# Mutating a nanobody against a bacterial putative restriction endonuclease domain

## The starting design

The target is a bacterial protein containing a putative restriction endonuclease domain, and the binder is a nanobody. All structures and outcomes described here are model predictions, not laboratory measurements.

Target sequence: MGEGPGYWPAAPDLVVEVMSPSDRLTPVAKKVRDWLEAGTRIVIVVNSRRRNVTVHKPDEEPTIPTEEDTLDGGDVVPGWEMPVKNIFN

Starting nanobody: QVQLQESGGGLVQAGGSLRLSCAASGIAISISDMAWYRQTPGKQRERIAIIRSSGRIDYVDSVKGRFTISRDDAKNTMYLQMNSLIPEDTAVYYCNLVNSTPKRMLIFWGRGTQVTVSS

This is the structural model for those sequences.
């Protein structure tokens, strides 16, 4: 079995993590760091209990879009969009 | 670990055909949405075809009737049959996989395969 293009292991480019009602913020923060360190370029955390969404990117401060905003993949996942209000319906 | 491997690209004359393959490992494509994107220098990647886990297929207008997406679940491989190629189809073609569960969505890209259509 020779090596070929595309055999390199890769982290997902984008992850959406949905917190269960029992999840605590500290373990979720660790999951976010682990994804980003593995090479994931965008991590989106959905907190269904608090009805908020937090967007994490490497070396940037997290952002919190409002329910009127639409998430998009930007240059990371072009053409991917998700209206924030659709997450909670 | 999930891996996506594209193959089948190359140089072809206008009017010709190519078949691209995307072999997946580490995850079953039967439970995932799979898509082909393409990108030319200086432009954003464009999704041109998608086959959902349900089997539903959609194309952008520019490739409809010329390109056919399919999957072979036993081989865990998605295909793109590209017929009647034109120079405007010249691009890097990327395999995309989206796996969704109630707790997590994962999005993966392949490394891409070059298609060059000469006149």
């Amino acid at each position: 079995m020779g090596e070929g293009p595309g055999y390199w292991p890769a982290a997902p480019d984008l992850v959406v993590e949905v917190m269960s009602p029992s999840d605590r913020l500290t373990p979720v923060a660790k999951k976010v760091r682990d994804w980003l360190e593995a090479g994931t370029r965008i991590v989106i955390v959905v907190n269904s209990r608090r009805r908020n969404v937090t967007v994490h990117k490497p070396d940037e401060e997290p952002t919190i879009p409002t329910e009127e905003d639409t998430l998009d993949g930007g240059d990371v996942v072009p053409g991917w969009e998700m209206p924030v209000k659709n997450i909670f319906n | 670990q999930v891996q996506l491997q594209e193959s089948g690209g190359g140089l072809v004359q206008a009017g010709g055909s190519l078949r691209l393959s995307c072999a997946a490992s580490g995850i079953a494509i039967s439970i995932s949405d799979m898509a082909w994107y393409r990108q030319t220098p200086g432009k954003q990647r464009e999704r041109i075809a998608i086959i959902r886990s349900s089997g539903r297929i959609d194309y952008v207008d520019s490739v409809k009737g010329r390109f056919t997406i399919s999957r072979d679940d036993a081989k865990n491989t998605m295909y793109l049959q590209m017929n009647s190629l034109i120079p405007e189809d010249t691009a890097v073609y990327y395999c995309n996989l989206v796996n969704s569960t109630p707790k997590r969505m994962l999005i993966f890209w392949g490394r891409g395969t070059q298609v060059t259509v000469s006149s």

Residues are numbered sequentially along each chain, not by an antibody scheme. The nanobody's CDR3 loop lies along the target strand from Asp13 to Val18, pairing backbone to backbone through binder Lys103, Met105 and Ile107. Binder Arg104, Leu106 and Phe108 add side-chain contacts. From the framework, Gln1 touches target Pro9, Arg45 touches target Pro78, and Trp109 meets target Asp13 and Val77.

Each step mutates the best nanobody so far, called the parent sequence.

## Step 1: Leu106Gly

Leu106 packs against target Pro12, Val15 and Trp35. Per the model, Leu106Gly probably leaves affinity about the same, and it is not kept. Glycine only grazes target Trp8, Pro12, Leu14 and Val15, while binder Arg104 trades contact with target Trp35 for Trp8. That rearrangement may offset the lost packing.

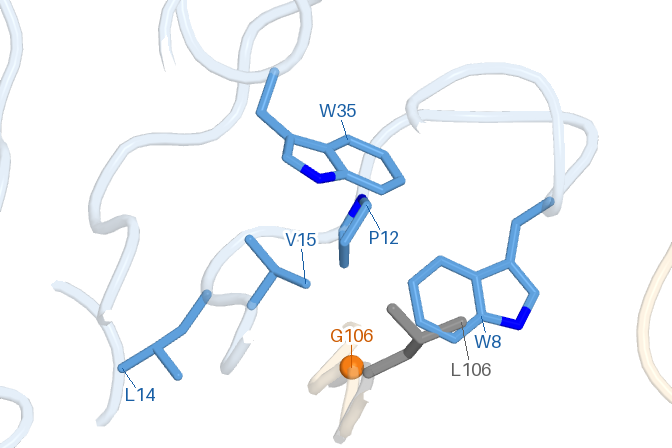
Leu106Gly near target Trp8, Pro12, Val15 and Trp35, with the old side chain gray, the new one orange and target residues blue. Here and below, any dashes link polar atoms that lie close in one sampled model; some don't hold up in repeat predictions, and the text doesn't count them.

## Step 2: Arg104Trp

Arg104 forms a salt bridge with target Glu17 and packs on Trp35, close to the like-charged Lys31. In the presence of Arg104Trp, predicted binding appears greatly diminished, and the parent stands. The model cannot place the variant reliably. A rigid, bulky indole may be a poor fit beside these charged target residues.

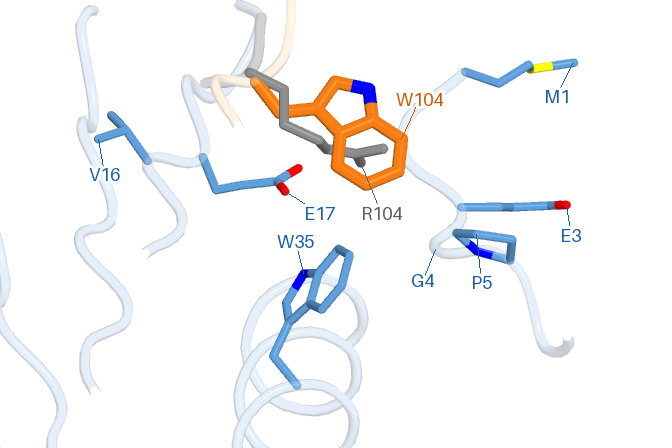
Arg104Trp with target Glu3, Val16, Glu17 and Trp35.

## Step 3: Pro102Leu, Leu106Val, Ile107Asn and Phe108Trp

Pro102 grazes target Val18, and Leu106 rests on target Pro12, Val15 and Trp35. Ile107 packs on target Leu14, Val77 and Trp80, and Phe108 on Ala11 and Pro12. Applied to the parent sequence, these mutations strongly disfavor predicted binding and are dropped. No dependable pose emerges. Polar asparagine on a hydrophobic patch is a plausible cause, but it is not tested alone.

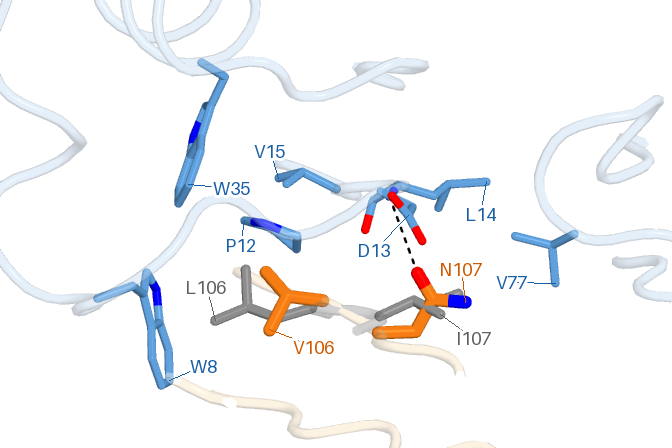
Ile107Asn and Leu106Val with target Pro12, Leu14, Val15, Trp35 and Val77.

## Step 4: Pro102Gly

Pro102, in CDR3, makes only glancing contact with target Val18. With Pro102Gly, predicted affinity falls sharply, so proline stays. The binding mode becomes uncertain, which so slight a contact does not explain. Proline restricts the backbone and may hold the loop in shape for strand pairing.

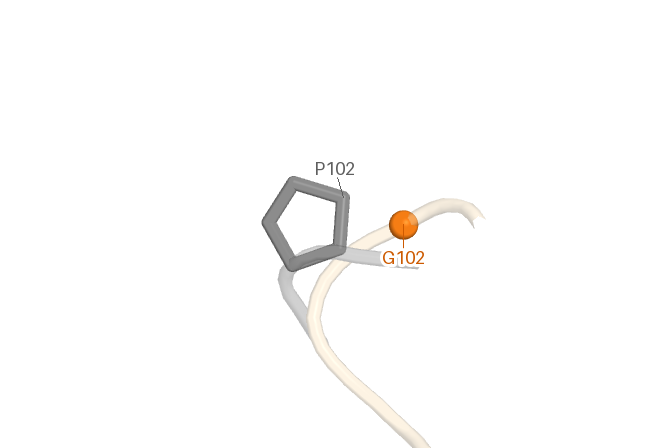
Pro102Gly superposed on the parent pose, with no target residue close enough to draw.

## Step 5: Arg104His, Met105Ile, Ile107Leu and Phe108Met

Arg104 pairs with target Glu17, and Met105 bonds to the backbone of target Val16 and packs against it. Ile107 covers target Leu14, Val77 and Trp80, and Phe108 covers Ala11 and Pro12. Predicted binding worsens greatly with this set, which is discarded. The variant has no well-defined position. Three replacements remain hydrophobic, so shape may matter, although the histidine could equally be responsible.

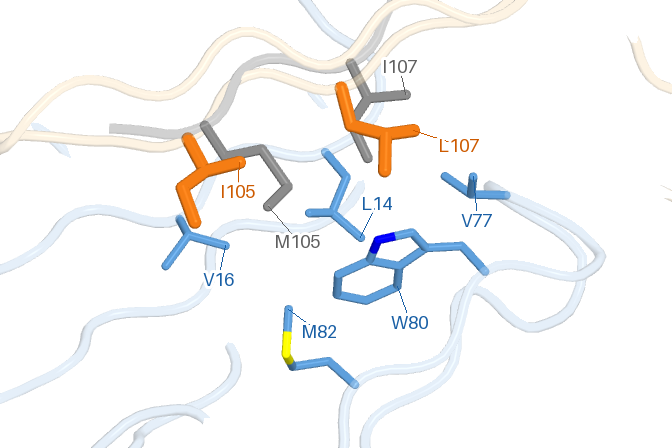
Ile107Leu and Met105Ile with target Leu14, Val16, Val77 and Trp80.

## Step 6: Pro102Met, Lys103Arg, Arg104Gly and Ile107Tyr

Pro102 and Lys103 lie by target Val18, Arg104 engages target Glu17, and Ile107 packs on target Leu14, Val77 and Trp80. The computed result is much weaker binding, and the parent is retained. The complex cannot be modelled with confidence. Replacing the proline while adding a glycine could loosen the loop, but the four effects cannot be separated.

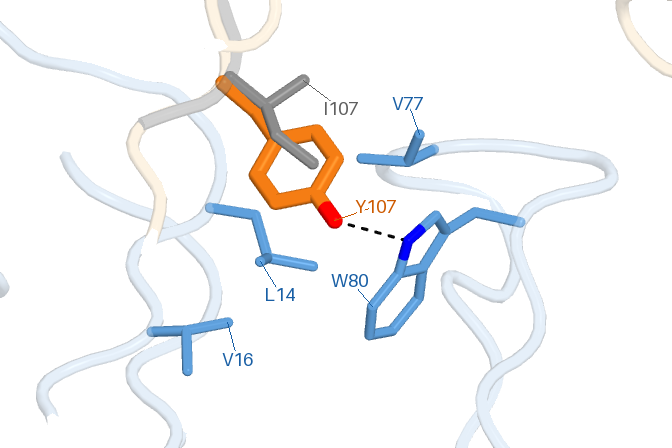
Ile107Tyr with target Leu14, Val16, Val77 and Trp80.

## Step 7: Phe108Glu

Phe108 lies against target Ala11 and Pro12. Per the model, Phe108Glu probably lowers affinity a great deal, and it is set aside. No reliable pose remains. Glutamate likely makes a poor cover for this nonpolar surface, and it may also be repelled by target Asp13.

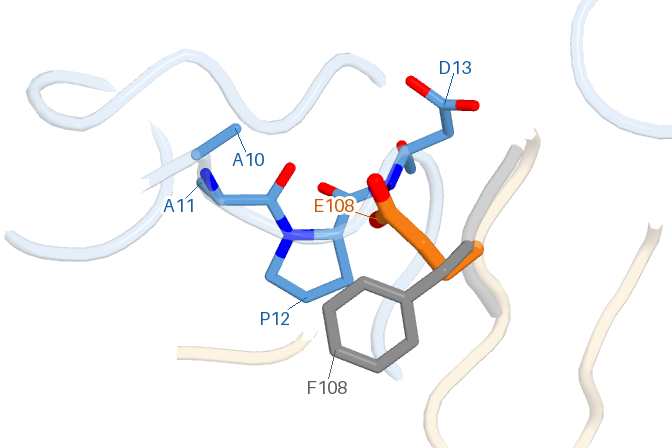
Phe108Glu with target Ala10, Ala11, Pro12 and Asp13.

## Step 8: Lys103Arg, Arg104Tyr, Ile107Met and Phe108Gly

Lys103 pairs with the backbone of target Val18, and Arg104 with the charge of target Glu17. Ile107 and Phe108 pack around target Leu14 and Pro12, respectively. With these mutations, modelled binding appears severely diminished, and none is kept. The variant's placement is unresolved. An aromatic at 104 and loss of the ring at 108 echo steps 2 and 7, so either may contribute.

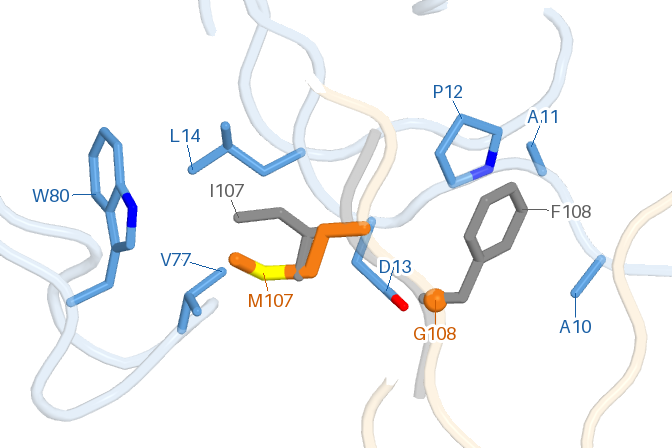
Ile107Met and Phe108Gly superposed on the parent pose, with target Ala11, Pro12, Leu14, Val77 and Trp80.

## Step 9: Ser32Asn, Arg56Ser, Asp58Glu and Arg104Gln

Ser32 in CDR1, and Arg56 and Asp58 in CDR2, have no lasting target contact. Arg104 holds the salt bridge to target Glu17. Applied to the parent sequence, the set is roughly neutral for predicted binding and is not adopted. The first three positions still make no steady contact, while Gln104 packs on target Glu17 and hydrogen-bonds to it. The salt bridge thus seems replaceable, perhaps because a neutral amide also avoids repulsion from target Lys31.

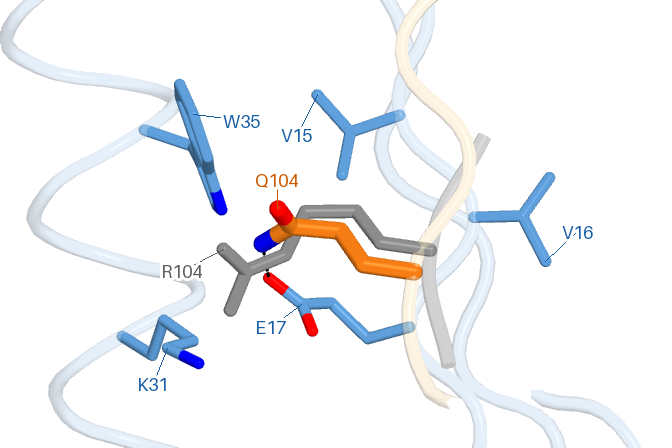
Arg104Gln with target Val15, Glu17, Lys31 and Trp35.

## Step 10: Arg104His, Leu106Val, Ile107Gly and Phe108Pro

Arg104 and Leu106 share target Trp35, Ile107 bonds to the backbone of target Asp13 and Leu14, and Phe108 covers target Ala11 and Pro12. With these mutations, computed affinity falls steeply, and the parent is unchanged. The model settles on no clear arrangement. Adjacent glycine and proline residues tend to disrupt a strand, which is one possible explanation.

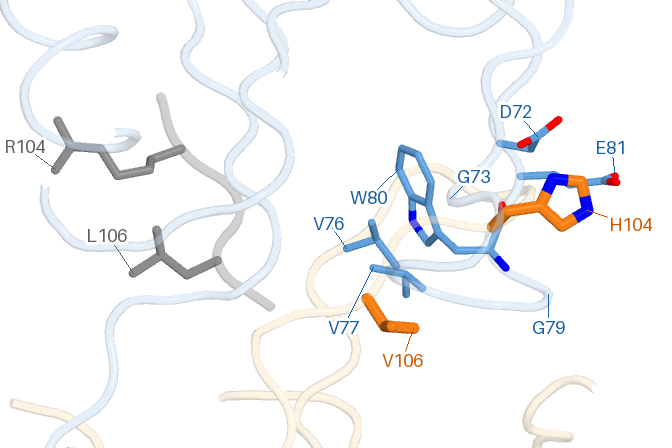
Arg104His and Leu106Val superposed on the parent pose, with target Val76, Val77, Trp80 and Glu81.

## Step 11: Lys103His

Lys103 forms a backbone hydrogen bond with target Val18. Predicted binding holds about level with Lys103His, and lysine is retained. Histidine makes the same bond, which suggests that the main chain matters more here than the charge.

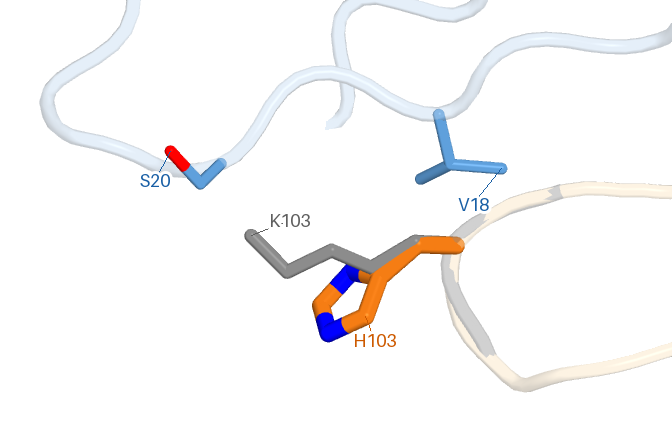
Lys103His with target Val18 and Ser20.

## Step 12: Pro102Leu, Leu106Trp, Ile107Leu and Phe108Ile

Pro102 brushes target Val18, while Leu106, Ile107 and Phe108 pack on a surface that includes target Pro12, Leu14 and Trp35. The calculation gives far weaker binding, and the set is dropped. No trustworthy pose is found. Loss of the proline may suffice, given step 4, though tryptophan could also crowd position 106.

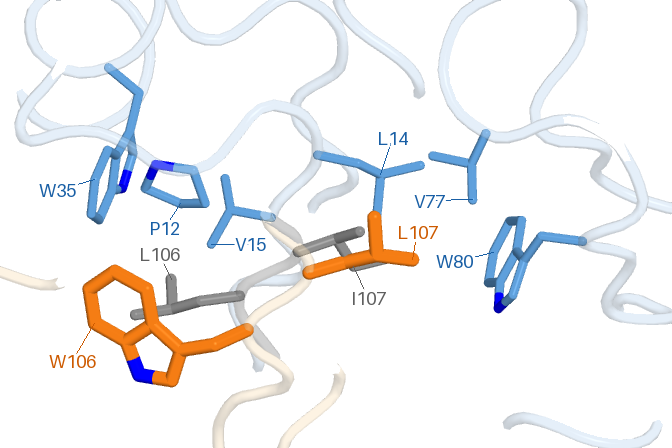
Ile107Leu and Leu106Trp with target Pro12, Leu14, Val15, Trp35 and Trp80.

## Step 13: Ile107Pro

Ile107 hydrogen-bonds to the backbone of target Asp13 and Leu14, and packs on Leu14, Val77 and Trp80. Per the model, Ile107Pro probably lowers affinity markedly, so it is not kept. The docking geometry becomes unreliable. Proline lacks an amide hydrogen and likely breaks the strand pairing.

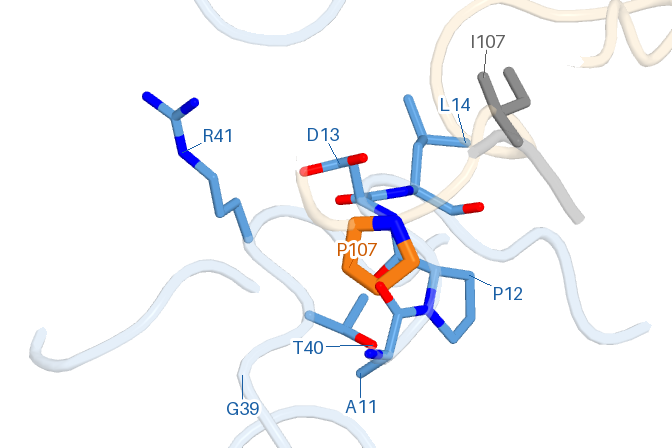
Ile107Pro superposed on the parent pose, with target Ala11, Pro12, Asp13 and Leu14.

## Step 14: Gly26Val, Arg104Gln, Met105Phe and Phe108Trp

Gly26, in CDR1, has no steady target contact. Arg104 engages target Glu17 and Trp35, Met105 lies on target Val16, and Phe108 on target Ala11 and Pro12. In the presence of these mutations, predicted binding appears enhanced, and the variant becomes the parent sequence.

Val26 grazes target Pro9. Gln104 hydrogen-bonds to target Glu17 and the Glu3 backbone, and packs on Gly2 and Glu17. Phe105 preserves the contacts with target Val16. Trp108 extends its packing to target Trp8 and bonds to the backbone of Ala10 and Ala11. Elsewhere, binder Gln3 gains target Ala10 and binder Lys103 gains target Met1, while binder Gln1 leaves target Pro9.

The indole at 108 offers both a larger surface and a hydrogen-bond donor, which may help. No single mutation can be credited, however, and the same tryptophan does not rescue the combination in step 3.

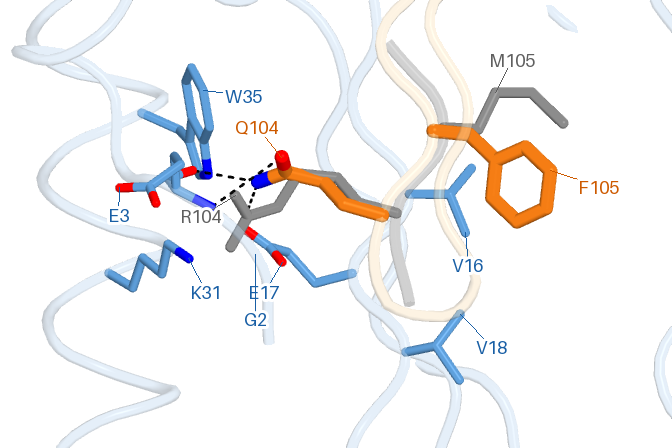
Arg104Gln and Met105Phe with target Gly2, Glu3, Val16 and Glu17.

## Step 15: Ile107Tyr

In this parent, Ile107 pairs with the backbone of target Asp13 and Leu14 but packs only on Leu14. Applied to the parent sequence, Ile107Tyr favors predicted binding and is carried forward. Tyrosine keeps these contacts and adds target Trp80, probably because its ring reaches farther across the hydrophobic patch. The predicted loss in step 6 may therefore reflect the accompanying mutations or the different parent.

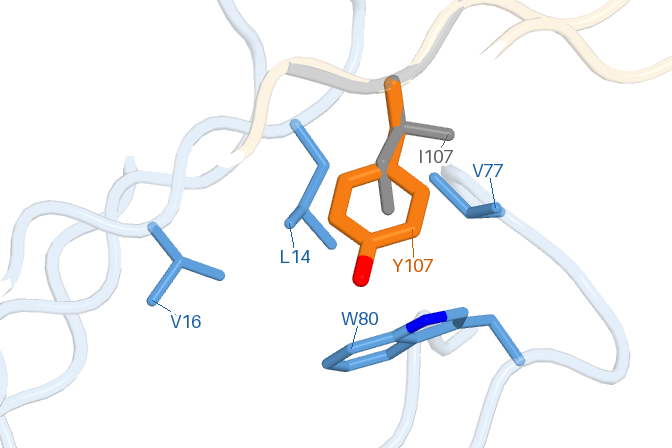
Ile107Tyr with target Leu14, Val16, Val77 and Trp80.

## Step 16: Gln104Tyr, Phe105Leu, Leu106Trp and Trp108Tyr

Gln104 bonds to target Glu3 and Glu17, and Phe105 rests on target Val16. Leu106 packs on target Trp8, Pro12, Val15 and Trp35, and Trp108 bonds to target Ala10 and Ala11. With these mutations, modelled affinity falls substantially, and the parent stands. The pose is no longer well defined. Large rings at 104 and 106, on the same face of the strand, may compete for space, although neither is isolated here.

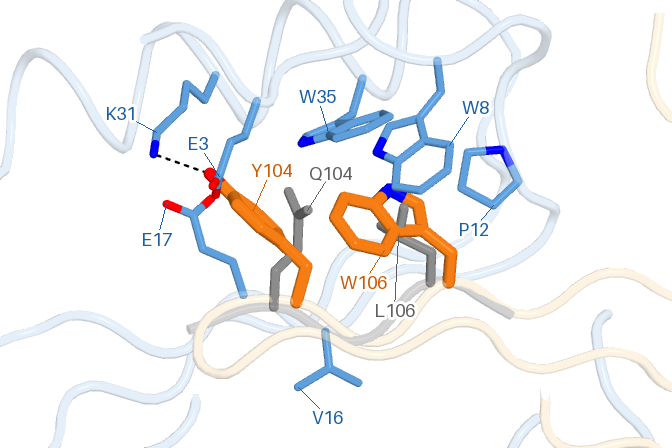
Gln104Tyr and Leu106Trp with target Trp8, Pro12, Glu17, Lys31 and Trp35.

## Step 17: Arg52Lys

Arg52, in CDR2, makes no persistent target contact. Predicted binding stays about the same with Arg52Lys, which is not adopted. Lysine likewise has no steady partner, consistent with a conservative change outside the interface. Binder Val26 now packs on target Pro9, without evident benefit.

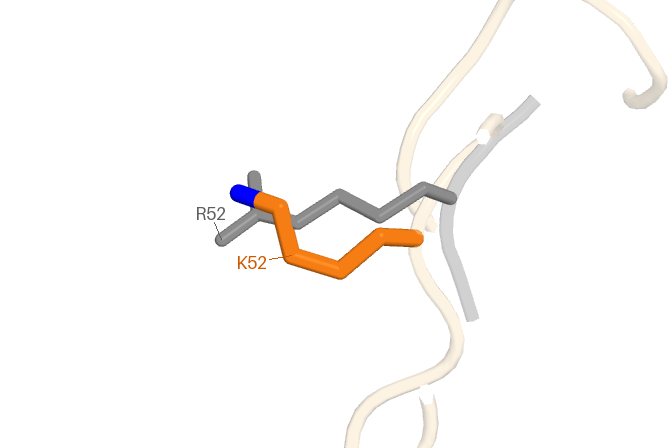
Arg52Lys, with no target residue close enough to draw.

## The final design

The best design overall comes from step 15 and carries Gly26Val, Arg104Gln, Met105Phe, Ile107Tyr and Phe108Trp. It is predicted to bind far better than the starting nanobody, with moderate confidence in the interface.

Final nanobody: QVQLQESGGGLVQAGGSLRLSCAASVIAISISDMAWYRQTPGKQRERIAIIRSSGRIDYVDSVKGRFTISRDDAKNTMYLQMNSLIPEDTAVYYCNLVNSTPKQFLYWWGRGTQVTVSS

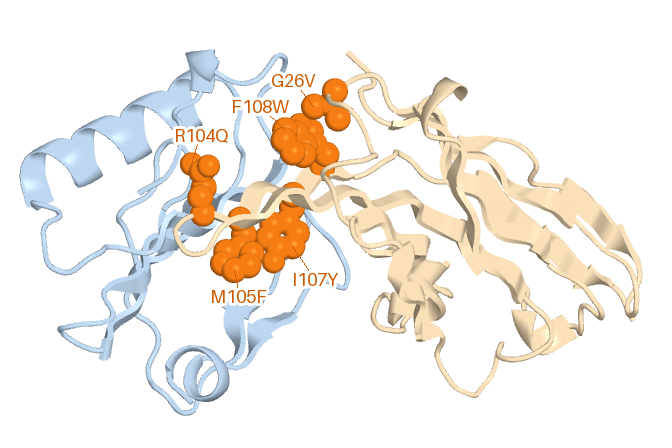
The final complex, with the target pale blue, the binder pale orange and side chains that differ from the start as orange spheres.

## What the target wants from a binder

The predictions favor an extended CDR3 whose residues 103, 105 and 107 pair with the target backbone between Asp13 and Val18, preceded by proline at 102. Position 103 accepts lysine or histidine. Position 104 suits a flexible polar side chain, glutamine or arginine, that reaches target Glu17. Methionine or phenylalanine at 105 covers target Val16. Leucine at 106 fits against target Val15 and Trp35, although glycine is tolerated in the starting design.

Aromatic residues are favored next: tyrosine at 107 against target Leu14 and Trp80, the only gain traced to one mutation, and phenylalanine or tryptophan at 108 over target Ala11 and Pro12. Around this core, binder Ile27 and Asn99 touch target Trp8, and framework Gln44, Arg45 and Trp109 engage the target between Val77 and Glu81.

The predictions most clearly disfavor glycine at 102, tryptophan at 104, proline at 107 and glutamate at 108. Every variant that replaces Pro102 or places an aromatic ring at 104 is predicted to bind much more weakly, though most carry other mutations as well.